The target was SsrA-binding protein from Mycobacterium tuberculosis.

Target sequence: MSKSSRGGRQIVASNRKARHNYSIIEVFEAGVALQGTEVKSLREGQASLADSFATIDDGEVWLRNAHIPEYRHGSWTNHEPRRNRKLLLHRRQIDTLVGKIREGNFALVPLSLYFAEGKVKVELALARGKQARDKRQDMARRDAQREVLRELGRRAKGMT

Starting minibinder sequence: DDDEDDEGLSQAERNARTYRRLDRLGQQLRALVREPPFDVDRAAQLLERLFDVADRAGDIQFFRDAMSLAREFLEMVEEKRRQ

All structures and effects described here came from computation, and none was measured experimentally.

## Candidate 1: positions 12 and 65

The binder's Ala12 was swapped to Leu and Asp65 to Val; neither had held a steady target contact. Predicted affinity was higher, and this became the working design. In a shifted pose, Leu12 packed against the target's Ile56 and Ile101, and Val65 against its Phe53 and Asn65. The binder's Tyr19 also reached target Phe53, Arg64 and Asn84. Covering more nonpolar surface probably helped.

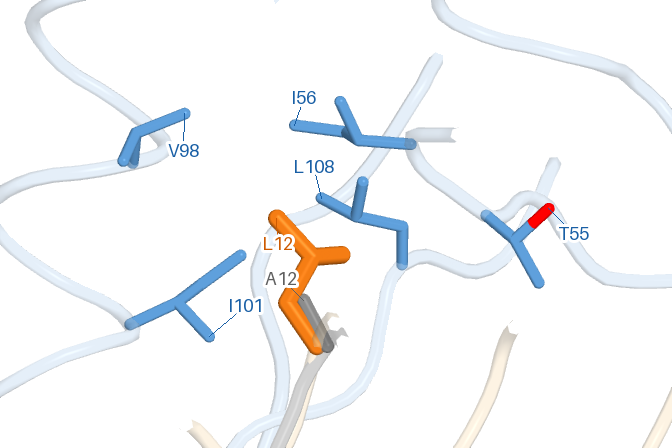
Ala12 to Leu near target Ile56, Val98 and Ile101, with the old binder laid onto the new pose (old side chain gray, new orange, target blue). In every panel, a dashed line is a polar contact in that particular model; the description keeps to bonds found in a majority of the models.

## Candidate 2: positions 40, 47, 51 and 72

The swaps were Val40 to Ile, Leu47 to Tyr, Phe51 to Trp and Glu72 to Arg. The first three had lain along the target helix spanning Gln145 to Ala156, while Glu72 formed a salt bridge with target Arg82. The set was predicted to be severely damaging and was dropped. No reliable pose emerged, so crowding by larger rings and repulsion from Arg82 remained only possibilities.

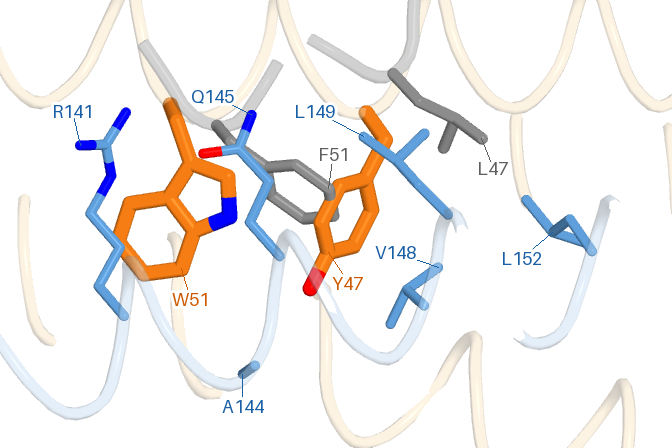
Leu47 to Tyr and Phe51 to Trp, with target Gln145, Val148, Leu149 and Leu152.

## Candidate 3: positions 15 and 69

Asn15 to Arg replaced a residue that grazed target Thr55 and Phe106, and Leu69 to Arg replaced one with no stable contact. The pair was predicted to be advantageous and was kept. Arg15 only brushed target Phe53, but Arg69 hydrogen-bonded to target Asn65 and packed against target Arg82. That bond may have outweighed the proximity of like charges.

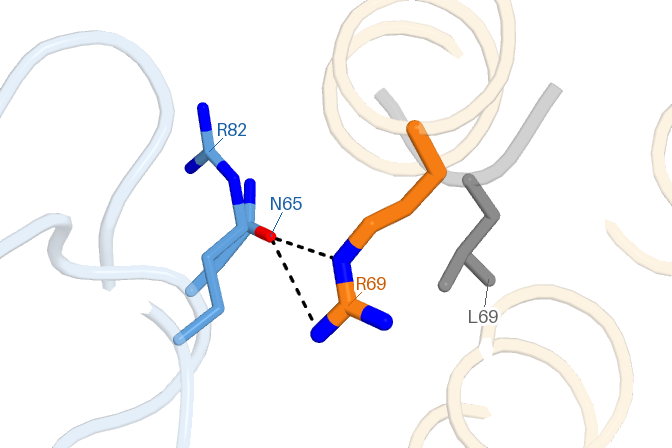
Leu69 to Arg, with target Asn65 and Arg82.

## Candidate 4: positions 19 and 55

This candidate carried Tyr19 to Met and Asp55 to Asn. Tyr19 had touched target Phe53, Arg64 and Asn65, bonding to the last one's backbone, and Asp55 had hydrogen-bonded to target Gln145. Predicted affinity rose, and both swaps entered the working design.

Met19 retained Phe53 and Arg64, and Asn55 retained its bond. Elsewhere, binder Asp23 bonded to target Asn84, and the binder's own Arg64 formed a salt bridge with target Asp51. Flexible methionine may have let these surfaces settle together.

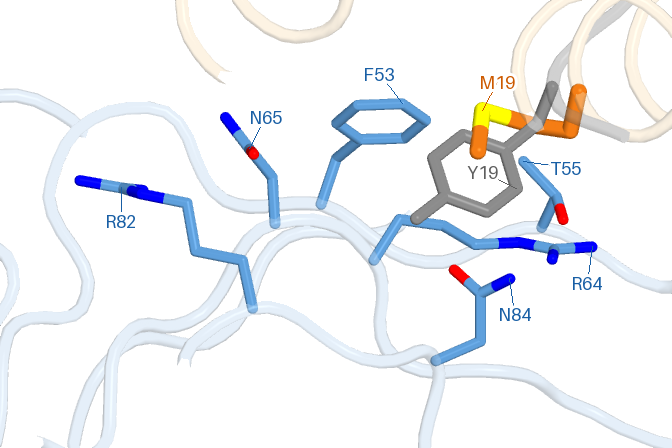
Tyr19 to Met, with target Phe53, Arg64 and Asn65.

## Candidate 5: positions 11, 13, 30 and 75

Gln11 to Pro and Glu13 to Ile changed residues that skimmed the target around Ile101 to Phe106. Arg30 to Leu and Glu75 to Pro changed the salt-bridge partners of target Glu80 and Arg155, respectively. With lower predicted affinity, the candidate was set aside. Both bridges disappeared, although binder Glu78 formed a replacement with Arg155. The prolines, lacking a backbone NH, may also have disturbed their helices.

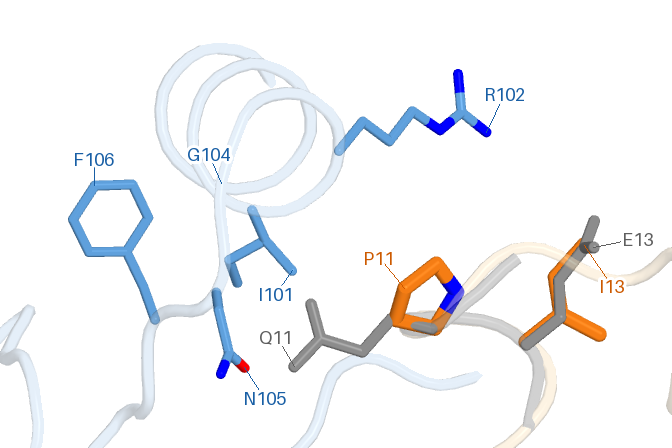
Gln11 to Pro and Glu13 to Ile, with target Ile101, Arg102 and Phe106.

## Candidate 6: positions 10, 61, 63 and 80

The swaps were Ser10 to Asp, Gln61 to Met, Phe63 to Tyr and Arg in place of Lys80. On the target, Ser10 had grazed Arg102, Gln61 had bonded to Tyr22 and touched Phe53, Phe63 had rested on Arg141, and Lys80 on Met159. The combination was predicted to be advantageous and became the working design.

Asp10 made no lasting contact, Met61 stayed on Phe53, Tyr63 covered both Arg141 and target Gln145, and Arg80 stayed on Met159. Binder Arg15 now hydrogen-bonded to target Asn105 and the backbone of Phe106. Those bonds and better packing plausibly contributed, though no swap was isolated.

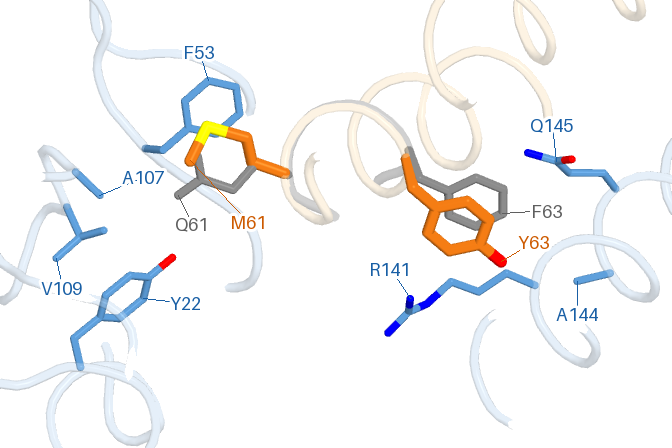
Gln61 to Met and Phe63 to Tyr, with target Tyr22, Phe53, Arg141 and Gln145.

## Candidate 7: positions 19 and 63

Met19, on target Phe53 and Arg64, went to Phe, and Tyr63, on target Arg141 and Gln145, went to Gln. Predicted affinity fell, so neither was kept. Phe19 added target Asn84, while Gln63 bonded to Arg141 but left Gln145. The binder's salt bridge to target Asp51 also vanished, and these losses may have outweighed the gains.

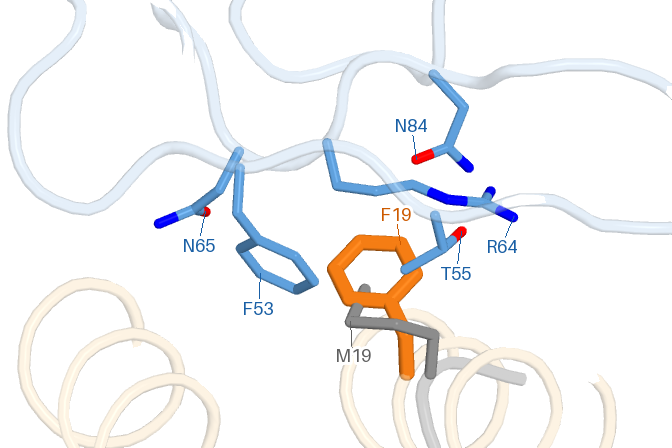
Met19 to Phe, with target Phe53, Arg64 and Asn84.

## Candidate 8: positions 44 and 80

Ala44 to Arg altered a residue at the fringe of target Leu149 and Leu152, and Arg80 to Asp altered one resting on target Met159. The pair was predicted to be damaging and was discarded. Both positions kept similar contacts, while binder Met67 lost target Val148 and other packing appeared. The contacts gave no clear explanation.

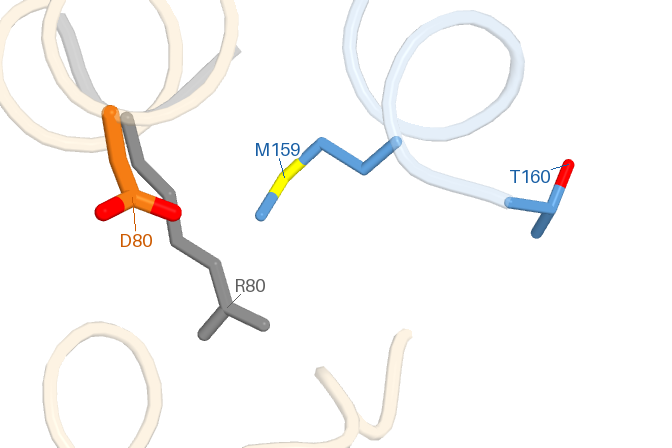
Arg80 to Asp, with target Met159 and Thr160.

## Candidate 9: positions 16, 20, 61 and 81

Here the swaps were Ala16 to Glu, Arg20 to Tyr, Met61 to Leu and Arg81 to Tyr. Ala16 had packed against target Asp57, with which Arg20 formed a salt bridge. Met61 had touched target Phe53, and Arg81 target Arg155 and Met159. Predicted affinity was far lower, and the working design stood.

Leu61 kept Phe53, and Tyr81 kept only Met159. Tyr20 lost the bridge, while Glu16 placed a negative charge beside Asp57. Replacing attraction with repulsion there probably cost much.

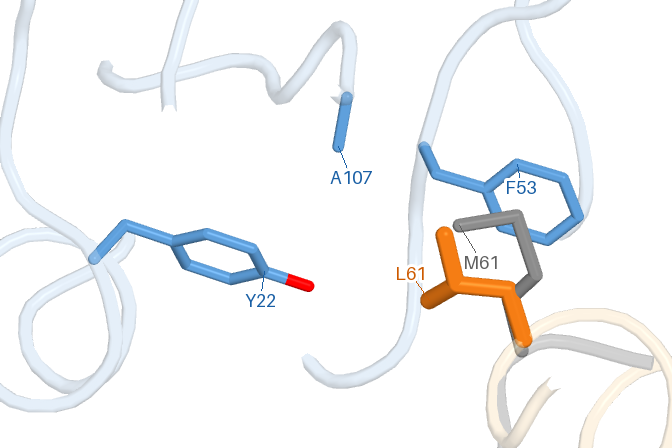
Met61 to Leu, with target Tyr22, Phe53 and Ala107.

## Candidate 10: positions 16 and 20

Ala16 to Tyr and Arg20 to His changed the same neighbours of target Asp57, one packed against it and one paired with its charge. These swaps were predicted to be strongly damaging and were rejected. Tyr16 still touched Asp57, but the shorter, mostly neutral His20 made no steady contact. A large loss without an added acid pointed to the missing bridge, though bulk at position 16 could also have mattered.

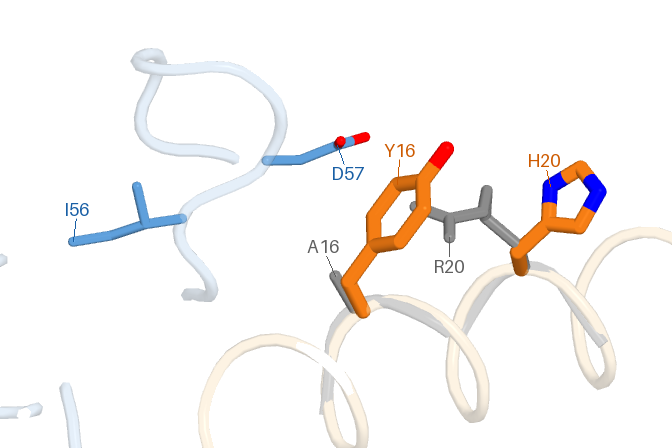
Ala16 to Tyr and Arg20 to His, with target Ile56 and Asp57.

## Candidate 11: positions 19 and 62

Met19 to Glu and Phe62 to Tyr changed residues that both lay against target Phe53, with Met19 also on target Arg64. Predicted affinity dropped sharply, and neither swap was retained. Tyr62 stayed on Phe53, whereas Glu19 left it and touched Arg64 without forming a salt bridge. This aromatic patch probably suited nonpolar neighbours better than a carboxylate or an extra hydroxyl.

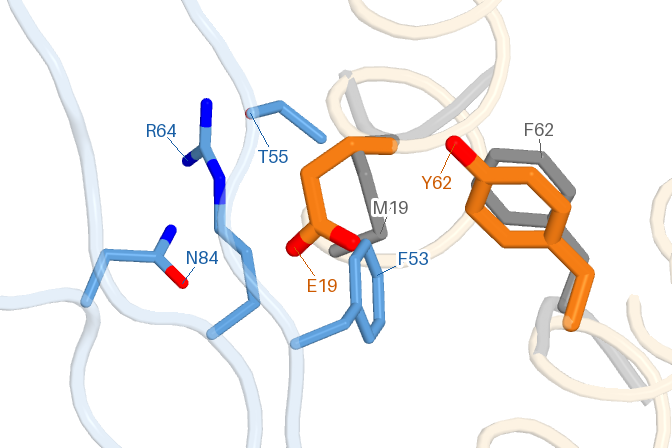
Met19 to Glu and Phe62 to Tyr, with target Phe53 and Arg64.

## Candidate 12: positions 40, 51, 55 and 69

This candidate combined Val40 to Ile, Phe51 to Met, Asn55 to Thr and Arg69 to Lys. On the target, Val40 had touched Leu152 and Ala156, Phe51 had covered Gln145 and Val148, Asn55 had met Arg142 and bonded to Gln145, and Arg69 had bonded to Asn65. The set was predicted to be damaging and was not adopted.

Ile40 preserved its contacts, but Met51 lost Val148, Thr55 lost Arg142, and Lys69 lost its bond. Binder Arg15 also lost its hydrogen bonds, so the cost was possibly spread across the interface.

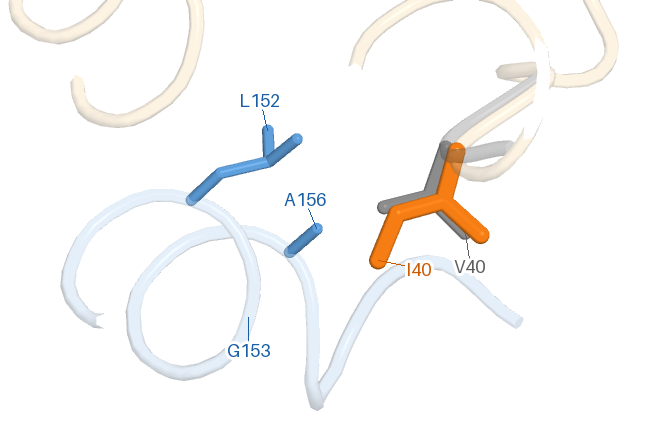
Val40 to Ile, with target Leu152, Gly153 and Ala156.

## Candidate 13: positions 74 and 78

Leu74 went to Phe and Glu78 to Arg. Leu74 had nestled among target Val148, Glu151 and Leu152, with a backbone hydrogen bond to target Arg155, against which Glu78 packed. Lower predicted affinity left the working design unchanged. Phe74 lost Glu151 and the bond, and Arg78 brought positive charge close to Arg155. Poorer fit and repulsion were both plausible causes.

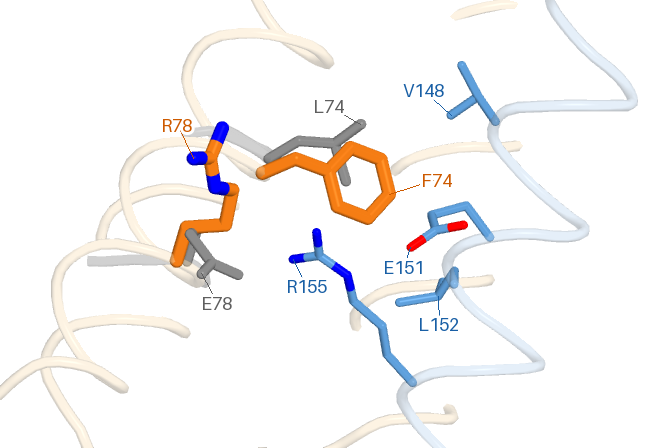
Leu74 to Phe and Glu78 to Arg, with target Val148, Glu151, Leu152 and Arg155.

## Candidate 14: positions 38 and 44

The swaps were Phe38 to Tyr and Ala44 to Ile. Phe38 had packed against target Leu152, Ala156 and Met159 and shared a backbone hydrogen bond with Thr160; Ala44 had only skimmed target Leu149 and Leu152. The pair was predicted to be damaging and was dropped.

Ile44 remained marginal, and Tyr38 held only Met159. Binder Val40, Ala43 and Leu47 all lost Leu152, suggesting that the added hydroxyl or bulk had loosened this hydrophobic cluster.

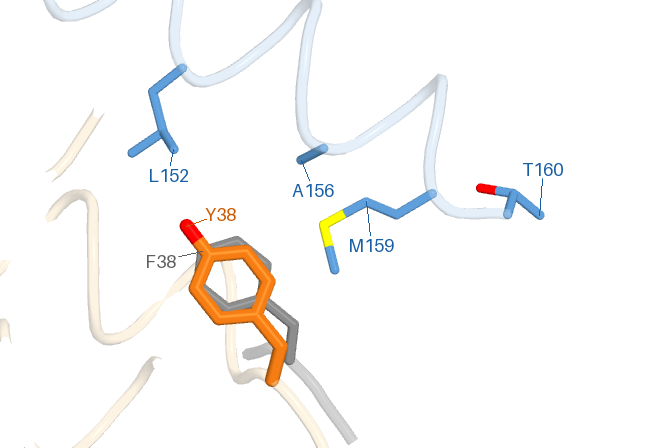
Phe38 to Tyr, with target Leu152, Ala156, Met159 and Thr160.

## Candidate 15: positions 47 and 48

Leu47 to Phe and Glu48 to Asp changed residues packed against target Leu149, with Leu47 also on target Leu152. Predicted affinity was lower, so both were discarded. Phe47 added target Val148, but the shorter Asp48 scarcely reached Leu149, and binder Val40 lost Leu152. The larger ring may have gained contact at its neighbours' expense.

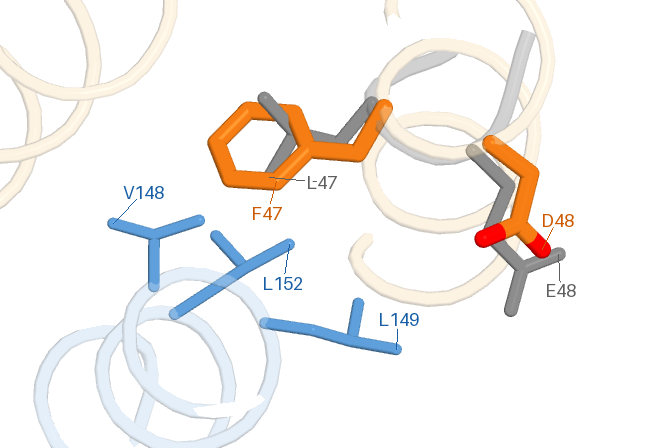
Leu47 to Phe and Glu48 to Asp, with target Val148, Leu149 and Leu152.

## Candidate 16: positions 63 and 68

Tyr63, lying on target Arg141 and Gln145, became His, and Ser68, bonded to target Asn65 and touching target Arg82, became Gln. The swaps were predicted to be damaging and were not carried forward. His63 kept both partners and added a hydrogen bond to Gln145, while Gln68 lost the bond to Asn65. Short serine may have suited that spacing, and the larger tyrosine ring may have packed better.

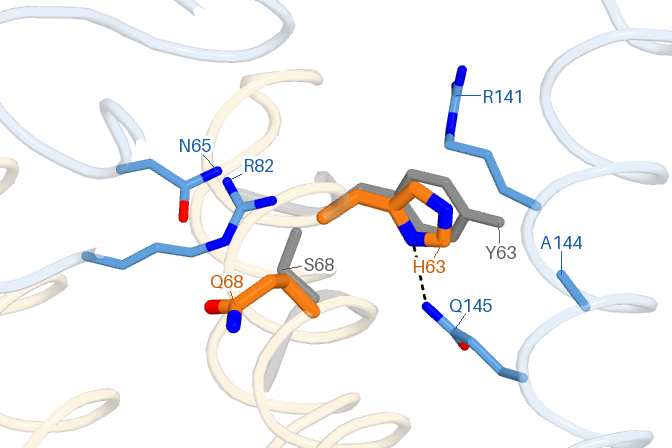
Tyr63 to His and Ser68 to Gln, with target Asn65, Arg82, Arg141 and Gln145.

## Candidate 17: positions 10 and 15

Asp10 to Glu changed a residue without steady contacts, and Arg15 to Lys changed one bonded to target Asn105 and the Phe106 backbone. Although both preserved charge, predicted affinity was much lower, and they were rejected. Glu10 still made no steady contact, while Lys15 merely brushed Phe106. The lost bonds were the likelier cause, since lysine cannot reproduce arginine's broad, flat array of donors.

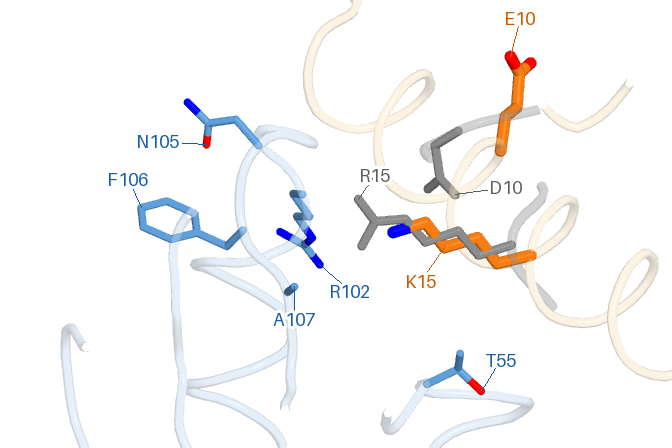
Arg15 to Lys and Asp10 to Glu, with target Arg102, Asn105 and Phe106.

## Candidate 18: positions 44 and 55

Ala44, at the edge of target Leu149 and Leu152, went to Thr, as did Asn55, which had touched target Arg142 and bonded to target Gln145. The pair was predicted to be tolerated, with essentially unchanged affinity, and the working design stayed as it was. Thr44 remained peripheral and Thr55 only grazed Gln145, suggesting that this bond was dispensable or offset by packing elsewhere.

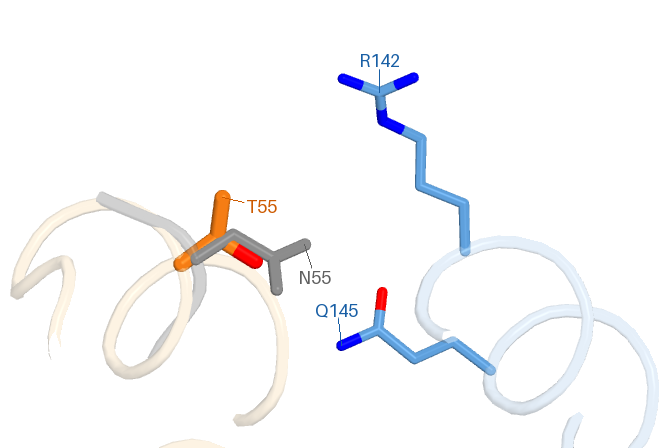
Asn55 to Thr, with target Arg142 and Gln145.

## The final design and what the predictions favored

The best design was candidate 6, which also carried the swaps of candidates 1, 3 and 4. Its modelled interface was confident, and its predicted affinity was far higher than that of the start.

Final sequence: DDDEDDEGLDQLERRARTMRRLDRLGQQLRALVREPPFDVDRAAQLLERLFDVANRAGDIMFYRVAMSRAREFLEMVEERRRQ

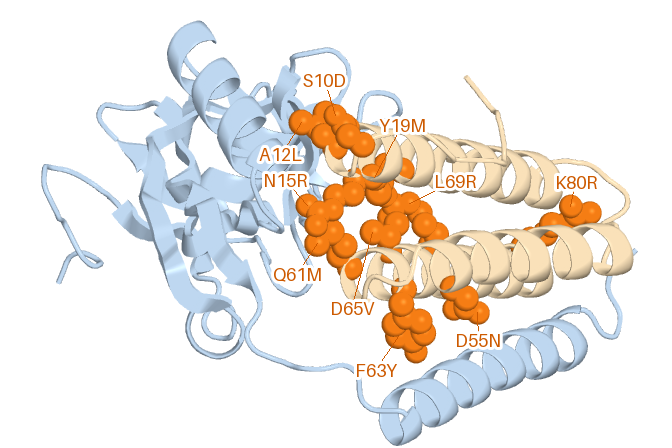
The final complex, with the target pale blue, the binder pale orange and side chains that differ from the start as orange spheres.

Because swaps came in groups, preferences at single positions remained inferences. Along the target helix from Arg141 to Ala156, and on to Met159, the predictions favored close packing by binder Phe38, Val40, Leu47, Phe51, Tyr63, Met67 and Leu74. On the other target surface, they favored nonpolar side chains: binder Leu12 against Ile56, Val98 and Ile101, and binder Met19, Met61, Phe62 and Val65 around Phe53.

The favored polar contacts included binder Arg15 with target Asn105 and Phe106, binder Arg20 with target Asp57 beside a small binder Ala16, and binder Ser68 and Arg69 with target Asn65. Salt bridges from binder Arg30, Arg64 and Glu72 reached target Glu80, Asp51 and Arg82, respectively. Binder positions 44 and 55 tolerated threonine.

The predictions argued against larger rings in the packed cluster, prolines within helices, lysine in place of hydrogen-bonding arginines, an acid beside target Phe53 or Asp57, and added positive charge facing target Arg155.